# A helical minibinder against a cyanophage beta-barrel protein

The surface covered by this binder is a largely nonpolar stretch of beta sheet, where glycines lie among aromatic and aliphatic side chains, together with the target's N-terminal segment. It belongs to a cyanophage outer membrane protein-like beta-barrel domain-containing protein. All structures and binding outcomes here are computed, and none has been tested by experiment.

Target sequence: MIKVLAVAVSGVLAGSAAWAGPYVNVENNAGYSGGDYLGATTDFHVGFEGAQDVYSYYVQGGPAYSSPQGEDGEFELSGKIGGNVQATDQFGVYGELSFITADEDPSVGSKIGVKYSF

Starting binder: NLEEQLKQAEEIIEQTIKEIEELIKEMKENPDDSEEEKKMKKLELMVLLTALIVFKIARIIILILLEIQENQ

From the binder's first helix, Ala9 and Ile12 meet target Phe48 and Pro22, respectively. Its second helix lays Val54, Phe55, Ile61 and Ile62 across the sheet. Every mutation is in the binder, and each variant is built on and compared with the working design, the best so far.

## Asn1→Ile, Ile12→Asp and Phe55→Lys

This variant is predicted to bind far worse and cannot be placed reliably. Asn1 only grazes the target, but Ile12 and Phe55 share target Pro22, and Phe55 also covers target Val46 and Phe48. Burying two charges on this nonpolar patch is the likely cost.

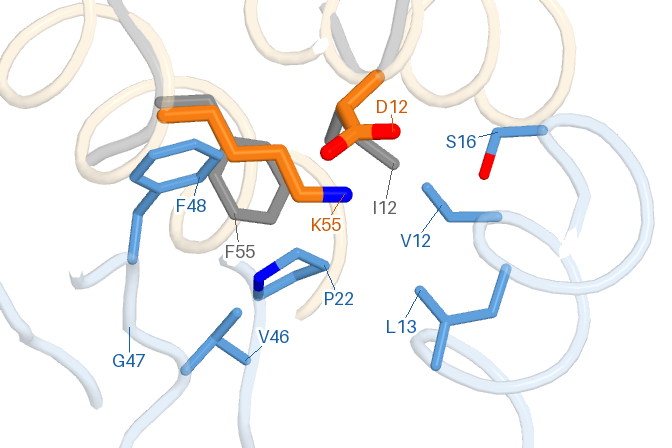
Phe55→Lys and Ile12→Asp, overlaid on the earlier pose near target Pro22 and Phe48, with old side chains gray, new ones orange and target residues blue. Here and below, any dashes link polar atoms that lie close in one sampled model; only those that persist from model to model count as bonds in the text.

## Leu48→Ala and Phe55→Ile

Predicted affinity falls sharply with this pair, and no dependable complex emerges. Leu48 originally rests against target Ala8, and Phe55 against the nonpolar patch. Both replacements are hydrophobic but smaller, suggesting that size or shape matters in at least one position.

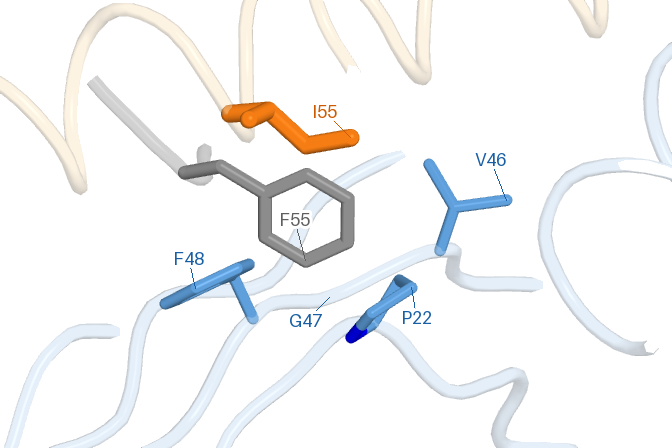
Phe55→Ile beside target Pro22, Val46 and Phe48.

## Gln8→Met and Leu43→Phe

Computed binding goes up, and this variant becomes the working design. Where Gln8 only brushes the surface, Met8 lies against target Gly15, Ala20 and Phe48, a plausible home for a flexible nonpolar chain. Position 43 trades target Val4 for Pro63, whose ring suits an aromatic partner. Either mutation could supply the gain.

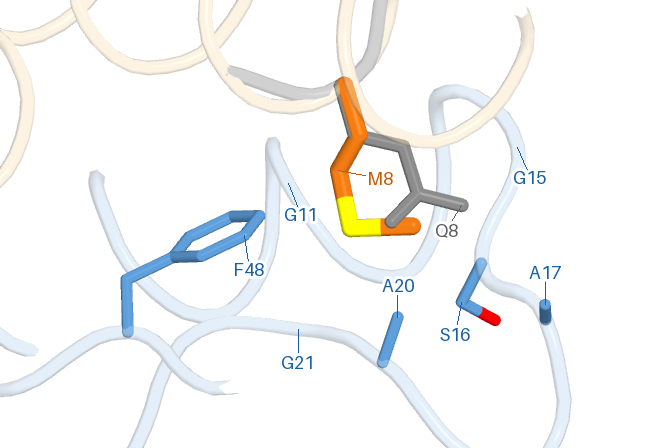
Gln8→Met near target Gly15, Ala20 and Phe48, with the old binder overlaid on the new pose.

## Ile12→Leu

The predicted effect is positive, and Leu12 is carried forward. It keeps isoleucine's contacts with target Gly11, Pro22 and Phe48 and adds Val7. Binder Met46 and Thr50 also reach target Pro63 and Gly61, so moving the side chain's branch point may help both helices settle.

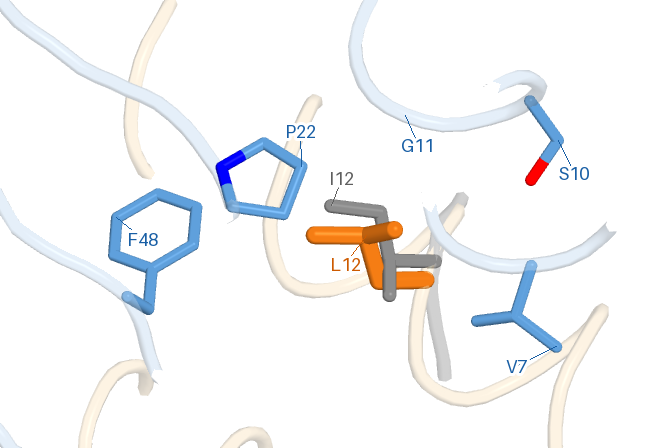
Ile12→Leu among target Val7, Pro22 and Phe48.

## Leu2→Ile, Leu12→Ile and Val54→Gly

This combination underperforms in silico. Position 2 loses its backbone hydrogen bond to target Gln52, and Ile12 retains only target Val7. Gly54 gives up nearly all of valine's packing against target Gly47, Val59 and Gln60. Glycine probably leaves a gap and may loosen the helix, though its share is not isolated.

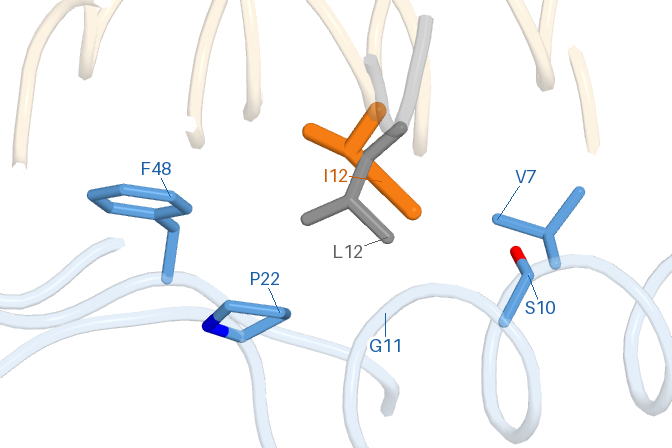
Leu12→Ile near target Val7, Pro22 and Phe48.

## Leu6→Ile and Leu12→Ile

Predicted binding is about the same, and neither mutation is kept. Position 6 makes no lasting contact, while Ile12 loses target Val7 but holds Gly11, Pro22 and Phe48. Leucine's earlier advantage thus seems to depend on context, and the preceding loss more likely arises at position 2 or 54.

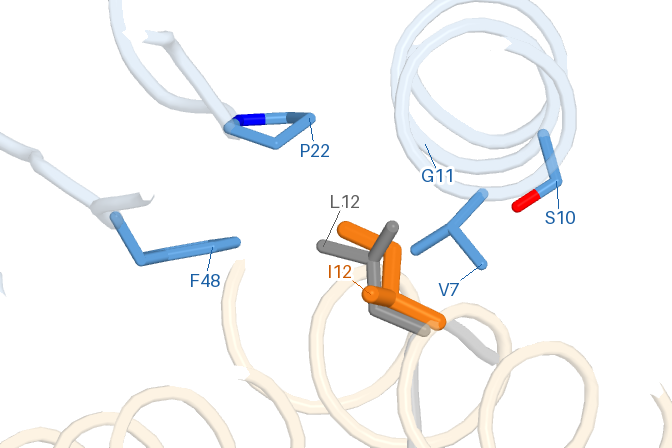
Leu12→Ile facing target Gly11, Pro22 and Phe48.

## Glu4→His and Met8→Arg

The variant is predicted to bind worse. Position 4 is peripheral with either side chain. Arg8 keeps target Phe48 and hydrogen-bonds to the backbone of target Gly11 and Ala20, but binder Leu12 and Leu65 lose some packing. The new bonds may not repay the cost of taking a charge out of water.

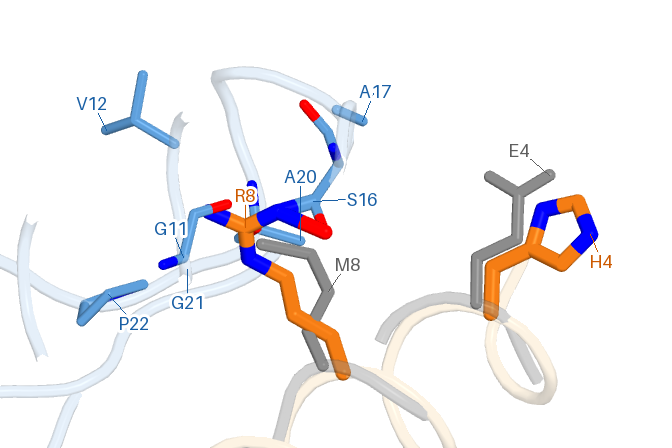
Met8→Arg and Glu4→His near target Gly11, Ser16 and Ala20.

## Leu12→Phe and Glu44→Ala

Computed binding goes down. Although larger, Phe12 loses target Phe48, and neighboring first-helix residues shed contacts, as if the ring props the helix away. Ala44 also forfeits glutamate's hydrogen bonds to the backbone of target Met1 and Lys3, so the cause may be shared.

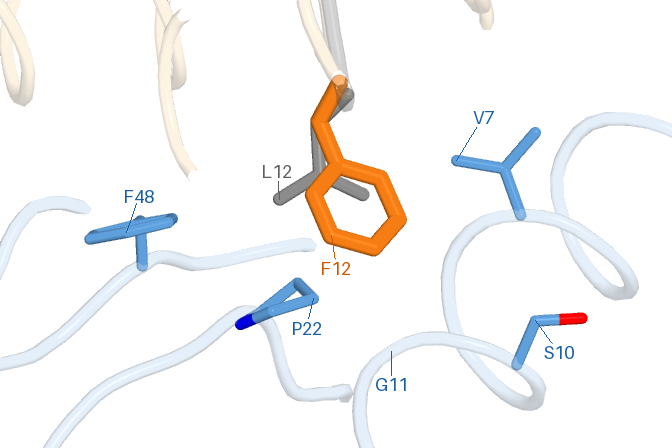
Leu12→Phe beside target Val7, Pro22 and Phe48.

## Phe43→Met, Phe55→Tyr and Leu65→Ile

Together these have a negative predicted effect. Each thins the second helix's packing: Met43 loses target Pro63, Tyr55 loses target Val7 and Val46, and Ile65 loses target Tyr55. The added hydroxyl at binder position 55 may sit poorly among nonpolar neighbors.

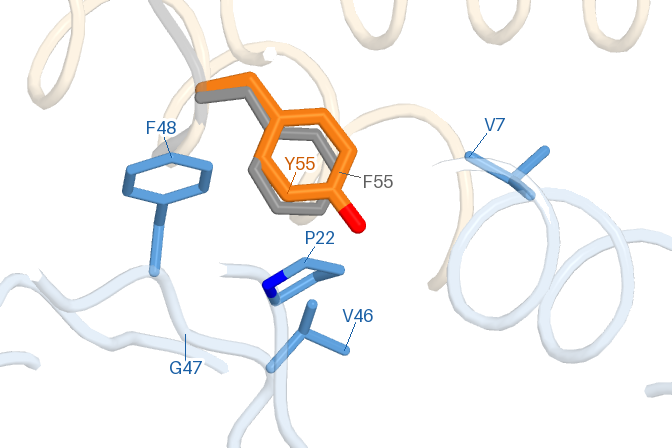
Phe55→Tyr near target Pro22, Val46 and Phe48.

## Lys7→Glu

Predicted affinity holds steady, and Lys7 stays. Neither side chain at this first-helix position engages the target consistently, which probably explains why reversing the charge matters so little.

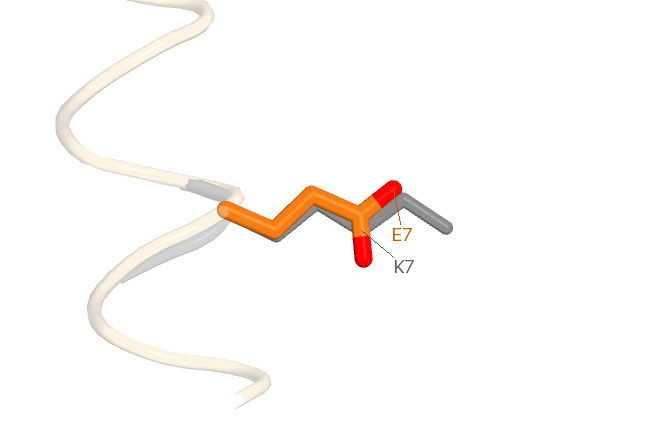
Lys7→Glu, with no target residue near enough to show.

## Met8→His

This single mutation is predicted to make binding far worse. Methionine lies against target Gly15 and Phe48, whereas the histidine variant finds no convincing placement. A rigid, polar ring appears to be a poor substitute for a pliable nonpolar chain here.

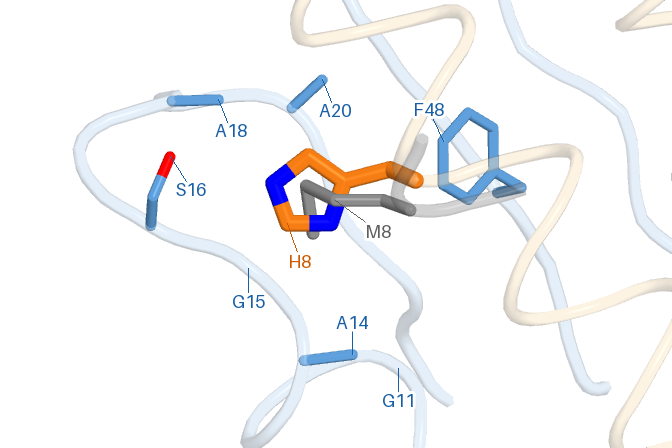
Met8→His near target Gly15, Ala20 and Phe48.

## Glu11→Leu, Val54→Tyr and Ile62→Leu

The variant underperforms badly in silico, leaving its position on the target uncertain. In the working design, Glu11 touches target Ala14, and Ile62 meets target Phe48 and Tyr57. Val54 sits close over the sheet at target Gly47, where tyrosine may be too bulky, although the other mutations could contribute.

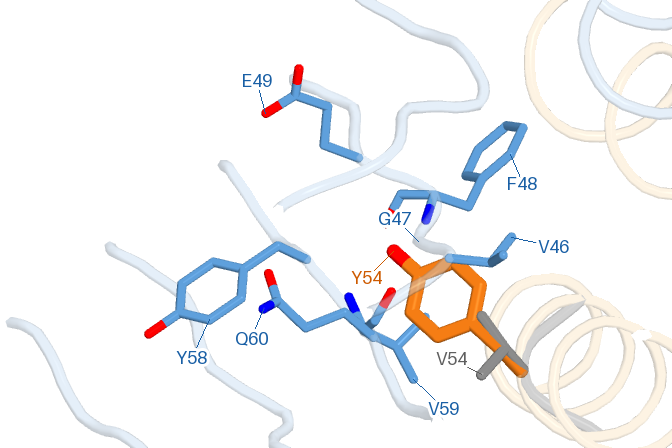
Val54→Tyr, overlaid on the earlier pose by target Gly47, Val59 and Gln60.

## Glu26→Phe

Computed binding is essentially unchanged, and the mutation is not adopted. Glu26's salt bridge to target Lys3 disappears, as do binder Glu44's hydrogen bonds to the target backbone. These polar links to the N-terminus seem to contribute little.

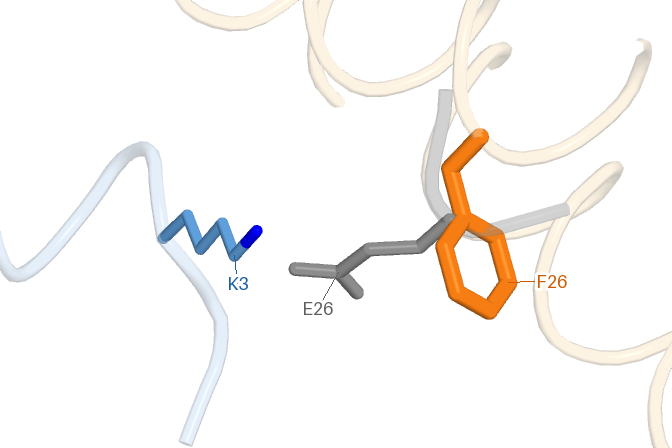
Glu26→Phe beside target Lys3.

## Glu4→Ser, Leu23→Gln and Val54→Leu

Predicted affinity falls steeply. Ser4 gives up only a glancing contact, and Gln23 still meets target Lys3. Leu54 exchanges target Gly47 for Val46 and Gly61, while binder Gln5, Met46 and Ala51 lose packing. The longer side chain may gain its own contacts by lifting the binder elsewhere.

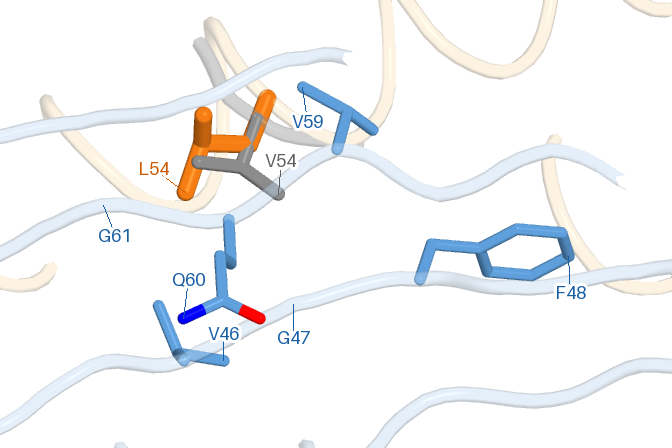
Val54→Leu over target Val46, Gly47, Val59 and Gly61.

## Glu26→Asp

The predicted effect is neutral, so Glu26 remains. Aspartate keeps the charge but, being shorter, no longer reaches target Lys3. Again the salt bridge looks dispensable.

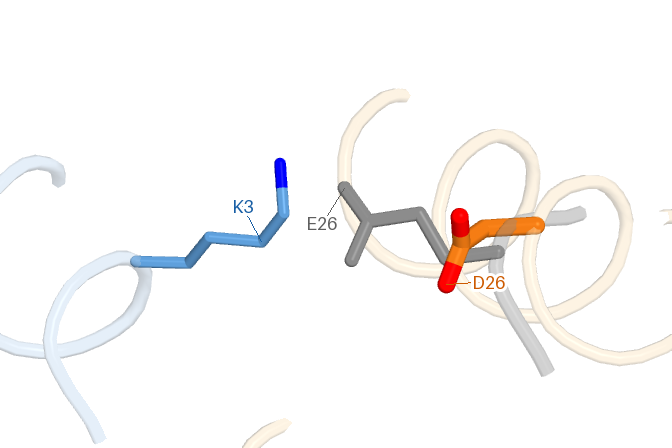
Glu26→Asp near target Lys3.

## Leu48→Phe

This variant matches the working design in silico and is set aside. Both side chains contact target Lys3 and Val4. Some nearby contacts with the N-terminal segment lapse, but this edge apparently has room for a ring.

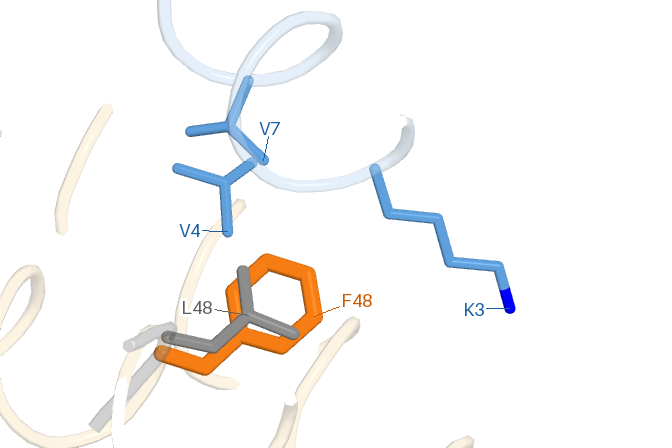
Leu48→Phe beside target Lys3, Val4 and Val7.

## Lys28→Glu, Thr50→Ser and Gln69→Glu

The variant is predicted to bind better, and all three mutations enter the working design. Position 28 has no stable partner, Ser50 loosens threonine's contact with target Gly61 and Gly62, and Glu69 brings a like charge near target Asp53. These contacts do not explain the gain. Binder Phe43 does newly reach target Phe44, so the smaller serine may let the helix settle differently.

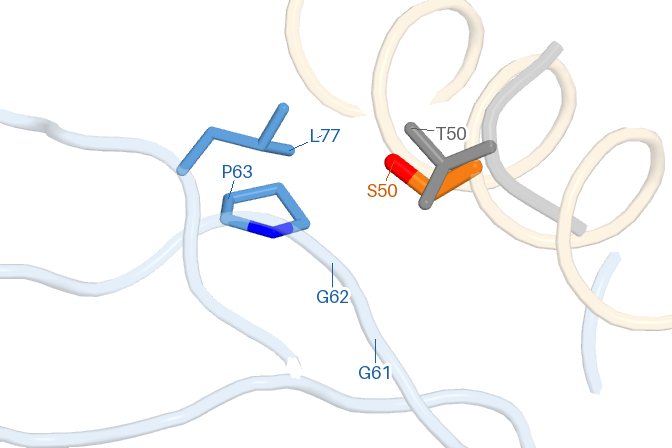
Thr50→Ser near target Gly61, Gly62, Pro63 and Leu77.

## Ile62→Val

Predicted affinity hardly moves, and Ile62 is retained. The shorter valine keeps target Tyr57 but loses Phe48, perhaps cheaply because several other binder residues cover that ring.

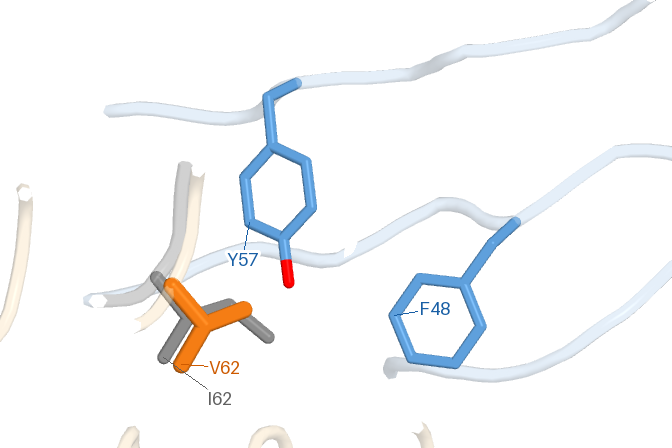
Ile62→Val beside target Phe48 and Tyr57.

## Ala9→Asn, Glu44→Arg and Val54→Leu

Computed binding goes far down, with no trustworthy arrangement of the complex. Glu44 only skims target Lys3, but Ala9 sits against target Phe48, where a larger polar residue probably fits badly. Leu54 again accompanies a large loss, though it is never tested alone.

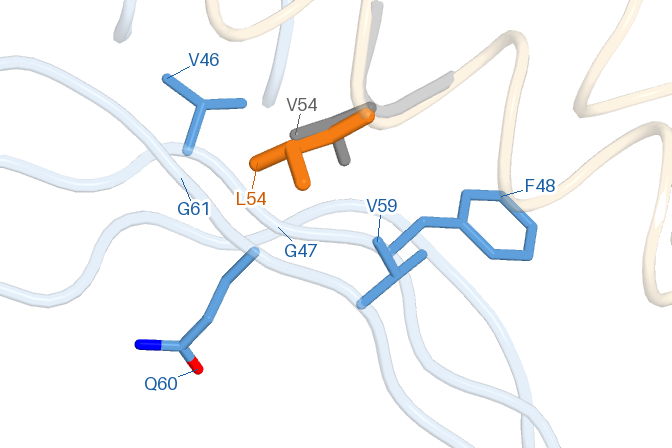
Val54→Leu, overlaid on the earlier pose near target Gly47, Val59 and Gln60.

## The resulting design

The best design carries Gln8→Met, Ile12→Leu, Lys28→Glu, Leu43→Phe, Thr50→Ser and Gln69→Glu. It is predicted to bind far better than the start, with a confidently modelled interface.

Final binder: NLEEQLKMAEELIEQTIKEIEELIKEMEENPDDSEEEKKMKKFELMVLLSALIVFKIARIIILILLEIEENQ

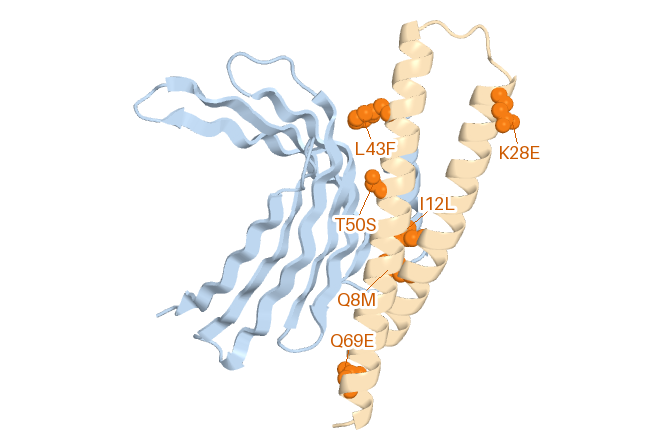
The final complex, with the target pale blue, the binder pale orange and mutated side chains as orange spheres.

## What this target wants

The predictions favor nonpolar cover around target Pro22, Val46 and Phe48, supplied by flexible Met8, small Ala9, aliphatic Leu12 and aromatic Phe55. They also favor a compact valine at binder position 54: variants with glycine, leucine or tyrosine there all fare worse, though each carries other mutations.

Around this core, binder Phe43 meets target Phe44, Pro63 and Phe75. Binder Ile61, Ile62 and Leu65 surround target Tyr57, to which binder Gln5 hydrogen-bonds.

The predictions tolerate the changes tried at binder positions 7 and 26, as well as Leu48→Phe and Ile62→Val. They argue against charged or polar groups in the nonpolar core, and against extra bulk that gains local contacts at the expense of packing elsewhere.